# Fitting a minibinder to a CN hydrolase domain

How does a small protein grip a site that combines the edge of a β-sheet, nonpolar side chains and polar loops? Backbone groups need hydrogen-bond partners, nonpolar surfaces need cover, and any polar atom that gets buried must be compensated for the water it loses.

Our target is a CN hydrolase domain-containing protein from Thermoprotei: MEPGSSPSPVIDIGKAKIALSICFDIRFPELYRIYALSGAELIAIPSAWYRGPLKEETLSFLARSRAHENTIYIAIANQYSQDFTGRSMVIDPLGTIILDLGIGEKYVEYTIDVDYIYEVRKMLPVLELRKPHIYNKYMATKS

The starting binder has 68 residues: NDDDPPGVQTFLLKQPKTVFDEVMRAKRRFLARLKRIRKDHGNNEELLYEAEVAYIKEALTILGFKVN

Co-folded model of the target and the binder:
């Protein structure tokens, strides 16, 4: 996403509503929340994430957190090369890594059940339990 | 996929050497298109939105989603 621009639209592809998030944007929980509130069911992330255990763990906990806190799927398509880690992943609405491709050039067909989002939300309705008027009041006066 | 039940989405998760670079090339074309739209038509919200939707659909296709 370009700085200072509107968030990208959520695209309904018939069987899922998908938002696109580029690499670095995973650090911005506000953006992912906007996509979730806009109806996104999966956030697809093309990425060139650097190798290294601390870098790879950072990608993992950020993606798992974004999925859990918004009860959405996340799919990371991570470039594999000399500098970049691979480890493309699918993460479910509870934050569980349900696919991790590891290293190497790989192509894997994978299937998600979008209805699982709504089953999770029946039991863990985090989006409904927010108090946005409180959050917005304090965030607006500090930004 | 057409054969998938409702609410089920199949896609090809791709880990090639170029997936991010391919998306970034698509993004560069999109940004150039926005510049042309603004030059020729100003901040026409409908044209800018249509350009962005087309870009996102292209990016999702690169990532392995079937996009109509």
């Amino acid at each position: 996403m370009e700085p200072g621009s509107s968030p990208s639209p959520v695209i309904d592809i018939g069987k899922a509503k998908i938002a696109l998030s580029i690499c670095f944007d995973i650090r911005f929980p506000e953006l992912y929340r906007i996509y979730a509130l806009s109806g996104a069911e999966l956030i697809a992330i093309p990425s060139a994430w650097y190798r290294g255990p601390l870098k790879e763990e950072t990608l993992s906990f950020l993606a798992r957190s974004r999925a859990h806190e918004n009860t959405i799927y996340i799919a990371i398509a991570n470039q594999y090369s000399q500098d970049f880690t691979g480890r493309s992943m699918v993460i479910d609405p509870l934050g569980t890594i349900i696919l991790d491709l590891g290293i190497g050039e790989k192509y894997v067909e994978y299937t998600i059940d979008v209805d699982y989002i709504y089953e999770v939300r029946k039991m863990l309705p985090v989006l409904e339990l927010r108090k946005p008027h409180i959050y917005n009041k304090y965030m607006a006066t500090k930004s | 996929n057409d054969d998938d039940p409702p609410g089920v989405q199949t896609f090809l998760l791709k880990q090639p050497k170029t997936v991010f670079d391919e998306v970034m090339r698509a993004k560069r074309r999109f940004l150039a298109r926005l510049k042309r739209i603004r030059k020729d038509h100003g901040n026409n919200e409908e044209l800018l939105y249509e350009a962005e939707v087309a870009y996102i659909k292209e990016a999702l296709t690169i990532l392995g989603f079937k996009v109509n």

The binder pairs one strand with the target's sheet and lays two helices against the neighboring surface. Every structure and effect on binding here comes from computation, not experiment. Mutations are always in the binder, and each design is compared with its parent, the best design so far.

## 1. Position 9

What does Q9L do in the binder's strand? Predicted binding is stronger, and this becomes the parent. Leucine keeps the backbone hydrogen bond and side-chain contact with target I112, while trading target A16 for K15. A nonpolar side chain plausibly suits these carbon-rich neighbors. Binder L13 and L60 also pick up target M89 and I11, respectively.

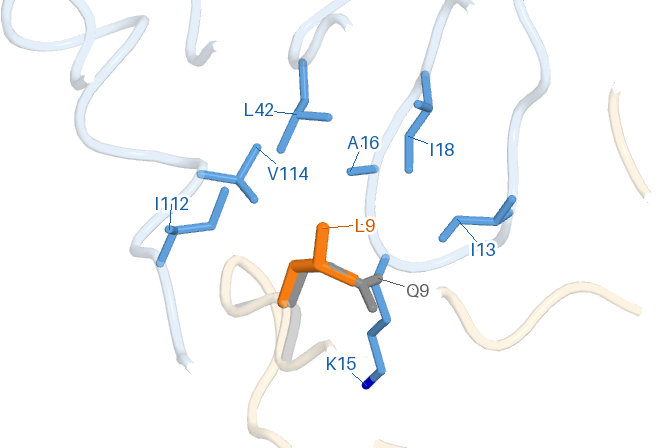
Q9L near target K15, A16 and I112, with the old side chain gray, the new one orange and target residues blue. Dashes in these pictures mark polar contacts in a single prediction; the text follows the consensus of the predictions, so the two can differ.

## 2. Positions 11 and 63

Can F11V in the strand be combined with L63Y in the second helix? The pair is strongly disfavored by the calculation. Valine keeps the backbone bond to target Y110 but no longer reaches A75 or V90, and binder T10 loses its hydrogen bond to target T111. Tyrosine spreads from target P46 onto A44, I45, A75 and A77, bonding to the backbone of A75. A gap left by the phenylalanine or a poorly accommodated hydroxyl could be responsible.

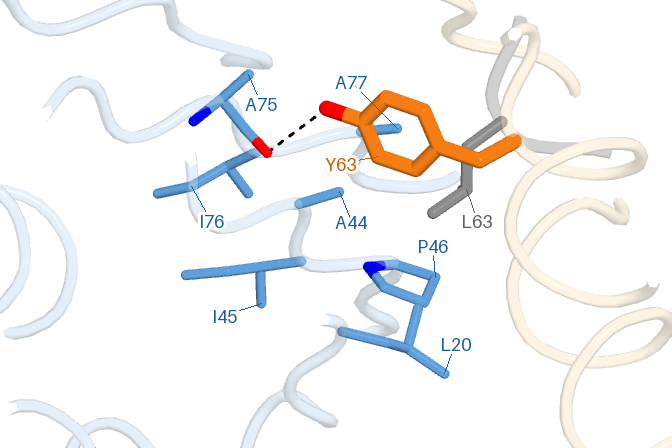
L63Y beside target A44, P46, A75 and A77.

## 3. Positions 9 and 49

What about L9E, with Y49I in the second helix? This design comes out behind in the prediction. Glutamate holds on to target I112 but loses K15, forming no salt bridge with it. Isoleucine gives up the tyrosine's contact with target P9. Either an unpaired charge or the lost cover over proline might be costly.

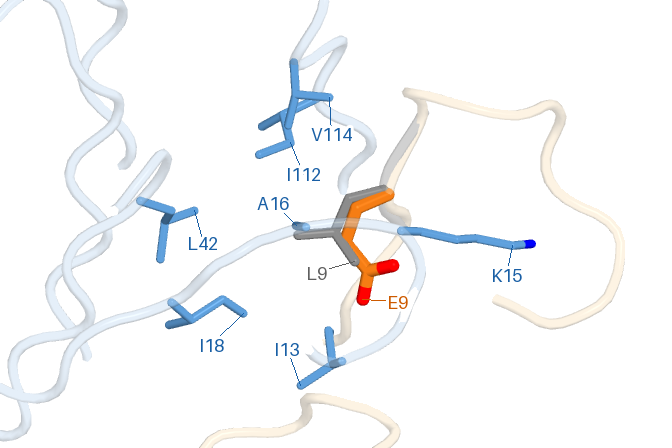
L9E near target K15 and I112.

## 4. Positions 13 and 19

Suppose we make L13V in the strand and V19K in the first helix? Predicted binding is weaker. The shorter residue 13 still touches target L99 and L101 but loses S88 and M89. Lysine finds no lasting partner, whereas binder V19 met target A77 and Q79 and hydrogen-bonded to Q79 through its backbone. Both positions lose contact, so the blame cannot be assigned to one.

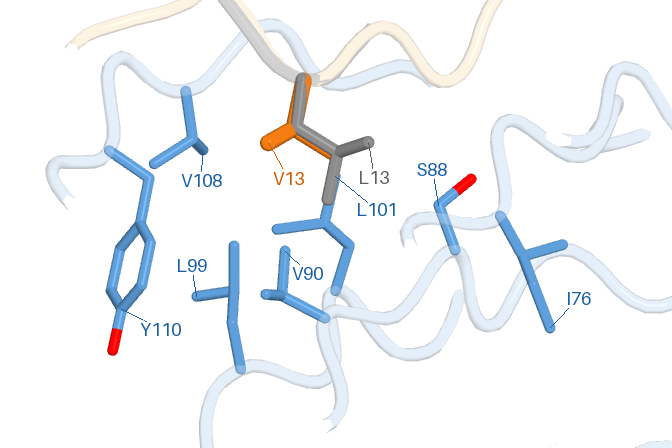
L13V among target S88, L99, L101 and V108.

## 5. Position 53

Does V53I, one extra carbon on the second helix, matter? The prediction hardly moves. Both side chains rest against target P9 and I11, which valine apparently covers well enough.

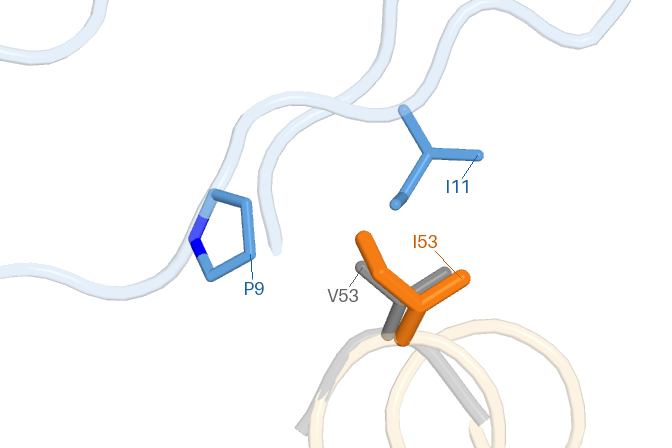
V53I beside target P9 and I11.

## 6. Positions 9 and 19

What happens when L9Q accompanies V19I? The calculation rates it level with the parent, which stays. Glutamine returns to target A16 and I112, and isoleucine preserves valine's contacts with target A77 and Q79. Isoleucine might offset the loss of leucine, but the contacts do not show how, so leucine's earlier advantage may depend on context.

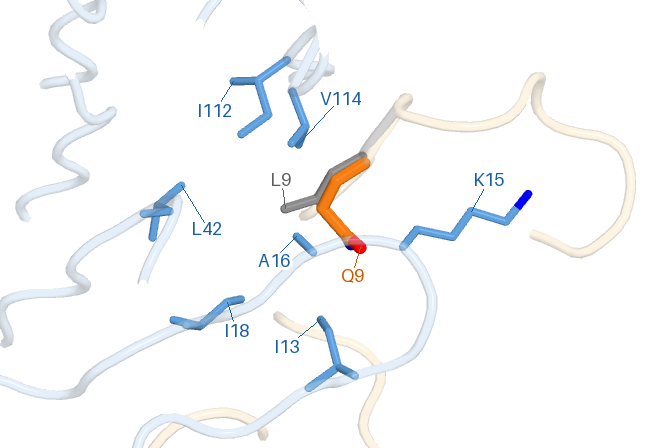
L9Q near target K15, A16 and I112.

## 7. Positions 16 and 52

How does P16S, in the loop after the strand, fare with E52H in the second helix? The pair comes out ahead in the prediction and becomes the parent. Serine retains the backbone bond to target Y80 and adds contact with Y107. Histidine, like glutamate, hydrogen-bonds to target S8 and lies against S8 and P9. Binder L13 loses target M89, and binder Q15 loses target Y80. Removing proline's ring may let the loop settle better, though this comparison cannot separate the mutations.

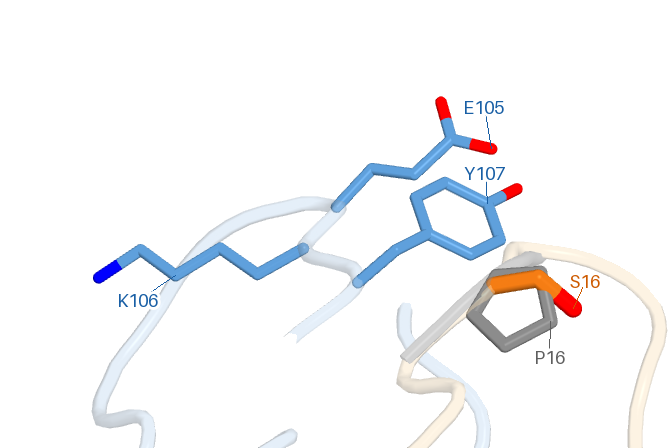
P16S beside target E105, K106 and Y107.

## 8. Position 13

What does L13R do in the strand? It is predicted to be damaging. Arginine gives up target S88 and L101, runs along A77, V90, L99 and V108, and hydrogen-bonds to the backbone of I76. That bond probably cannot repay the cost of placing a charge among nonpolar side chains.

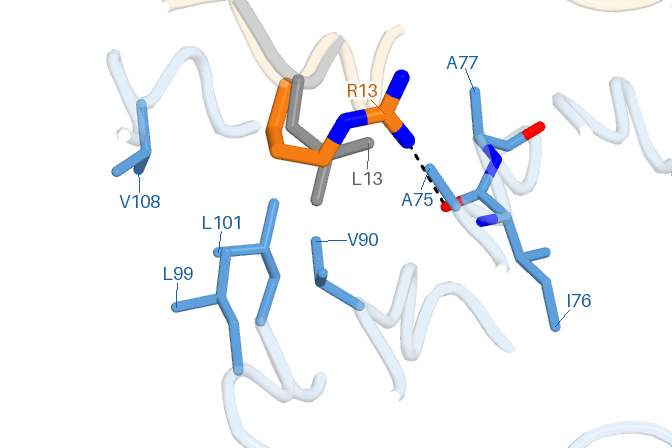
L13R among target I76, A77, V90, L99 and V108.

## 9. Position 52

And if H52E restores the glutamate? Predicted binding is essentially unchanged, and the parent keeps histidine. Either residue makes the same contacts with target S8 and P9. This points to P16S as the source of the gain in design 7.

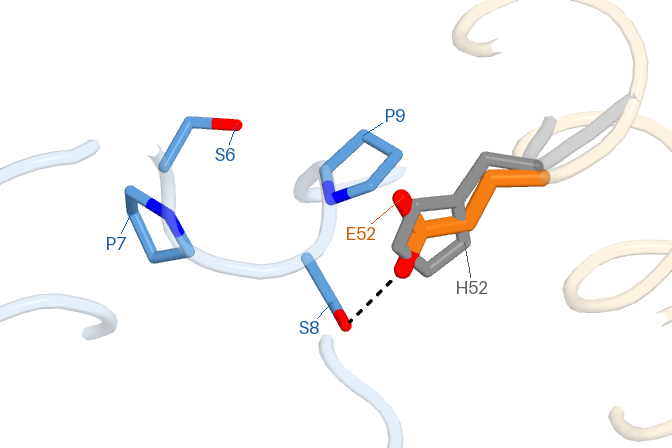
H52E beside target S8 and P9.

## 10. Positions 9 and 63

What comes of L9M together with L63F? They are predicted to be tolerated, without advantage. Methionine adds target I13, A16 and I18, while phenylalanine extends from target P46 over A44, I45 and A75 through A77. Binder F11, however, loses target V90. An aromatic ring can evidently fit at 63, which suggests that design 2 suffered from F11V or from tyrosine's hydroxyl.

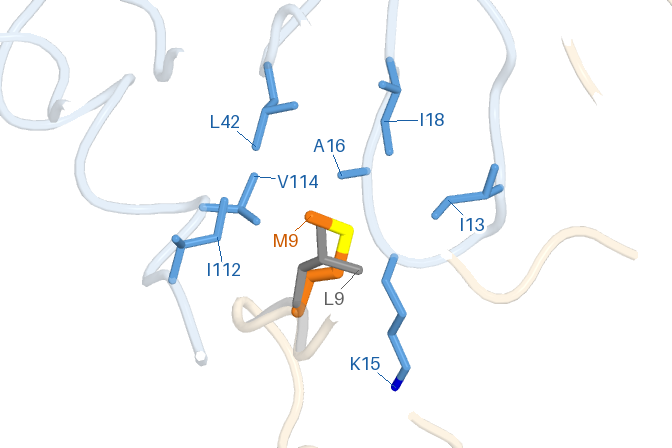
L9M among target I13, K15, A16, I18 and I112.

## 11. Position 17

Does the loop mutation K17R make a difference? The calculation finds little between them. Arginine keeps the backbone bond to target Q79, adds contact with Y80 and forms a salt bridge with E105. Competition from water may leave that ion pair worth little.

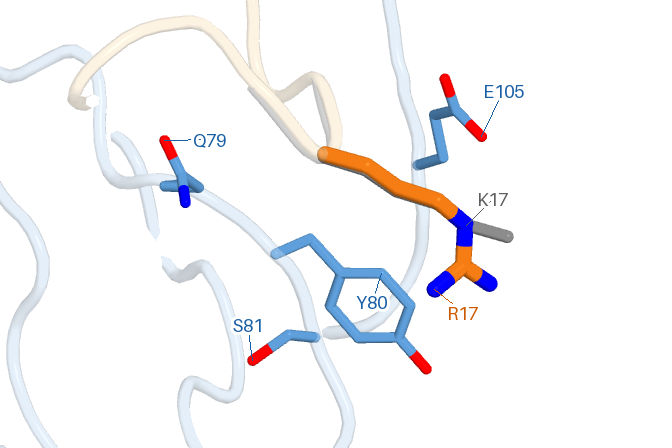
K17R near target Q79, Y80 and E105.

## 12. Position 2

What of D2S, near the binder's N-terminus? It is neutral in the prediction. Aspartate only grazes target K15 and serine has no persistent partner, so there seems little to lose.

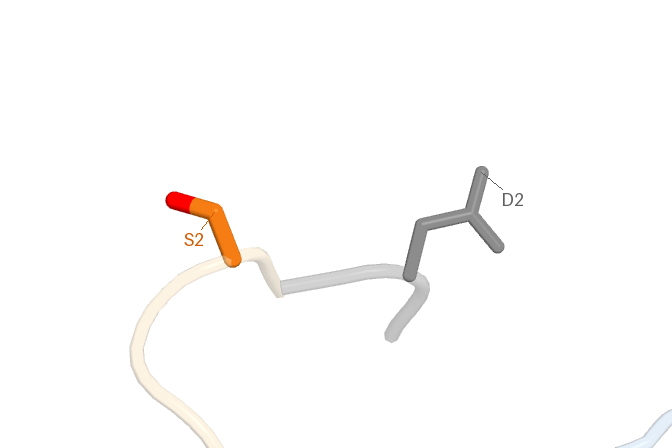
D2S, with the old binder laid onto the new pose and no target residue near enough to draw.

## 13. Positions 4 and 10

How about D4W in the tail with T10K in the strand? Predicted binding stays about where it was. Tryptophan makes no lasting contact, and residue 4's backbone bond to target K15 disappears. Lysine exchanges threonine's hydrogen bond to target T111 for a salt bridge with E109, while binder F11 gains contact with target Y110 and I112. The gains and losses may cancel.

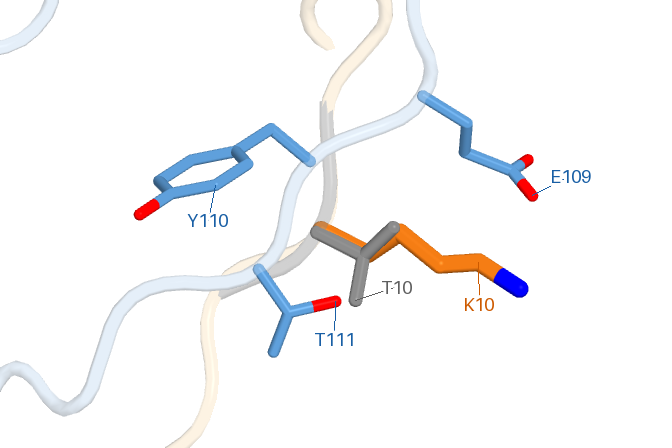
T10K beside target E109, Y110 and T111.

## 14. Position 20

What follows from F20T in the first helix? The change is predicted to be tolerated. Threonine loses target I22, C23 and A48, but stays against P46, S47 and Q79 and adds a hydrogen bond to the backbone of S47. Binder V19 also loses target A77. The new bond may compensate, or the ring may contribute less than its size suggests.

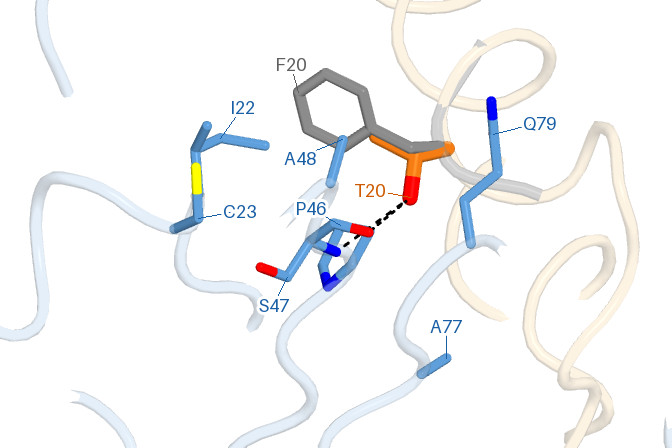
F20T among target I22, C23, P46, S47, A48 and Q79.

## 15. Positions 9 and 56

Suppose L9V and I56V shorten two side chains at once? The design ties with its parent in the calculation. V9 loses side-chain contact with target I112 but keeps the backbone bond. V56 lets go of target S8 while retaining P9, I11 and L20. The binder's tail gains contacts with target K15, perhaps offsetting these losses.

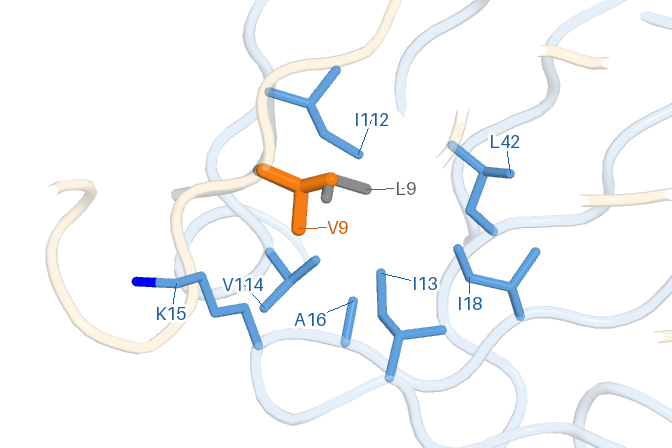
L9V near target K15 and I112.

## 16. Position 13

How does L13I compare? Predicted binding is much the same. Isoleucine keeps target L101 and the backbone bond to V108, trading A77 and S88 for Y110. Alongside the valine and arginine designs, this suggests that the pocket suits a nonpolar side chain of leucine's size, with either branching.

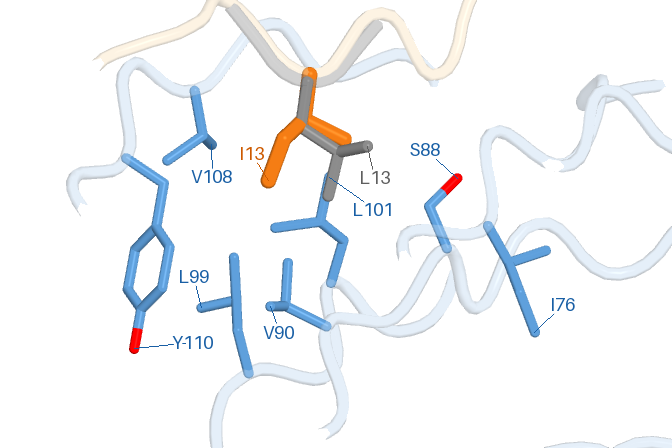
L13I among target S88, L101, V108 and Y110.

## 17. Positions 14 and 65

What results from K14R in the strand and F65H after the second helix? The calculation shows no clear preference. Arginine lies against target Y107 as lysine did. Histidine keeps only I18 of the phenylalanine's target partners, losing I13, L42 and A44. The contacts do not explain why this costs so little.

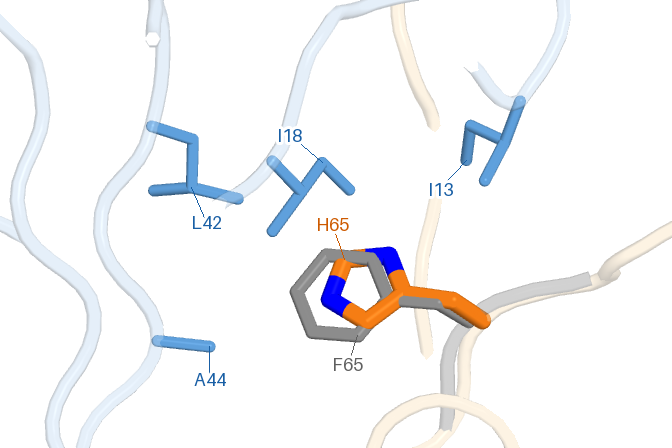
F65H near target I13, I18, L42 and A44.

## What this target asks of a binder

Design 7 is the best overall, carrying Q9L, P16S and E52H. Its modelled interface is confident, and its predicted binding is far stronger than the starting binder's.

Its sequence is: NDDDPPGVLTFLLKQSKTVFDEVMRAKRRFLARLKRIRKDHGNNEELLYEAHVAYIKEALTILGFKVN

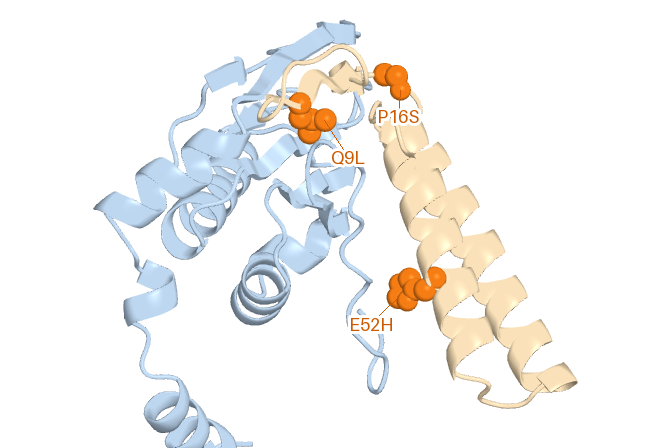
The final complex, with the target pale blue, the binder pale orange and side chains that differ from the start as orange spheres.

The predictions favor a paired strand, with binder residues 9, 11, 13 and 15 bonding to the backbones of target I112, Y110, V108 and K106. They favor leucine at 9, although methionine, valine and glutamine hold level in combinations, and leucine or isoleucine at 13. Binder F11 is best kept over target A75 and V90. Binder Q15, never varied, hydrogen-bonds to target R87, S88, G102 and G104. At 16, serine appears preferable to proline.

On the helices, the modelled interface places valine or isoleucine at 19 near target A77 and Q79, while binder Y49, V53, I56 and L60 cover the patch formed by target P9, I11, I18 and L20. Positions 2, 17, 20 and 52 accept the alternatives tried.

The calculations argue against arginine at 13 and against the pairs L9E with Y49I, L13V with V19K and, above all, F11V with L63Y. Extra bulk and new salt bridges bring no clear predicted gain here.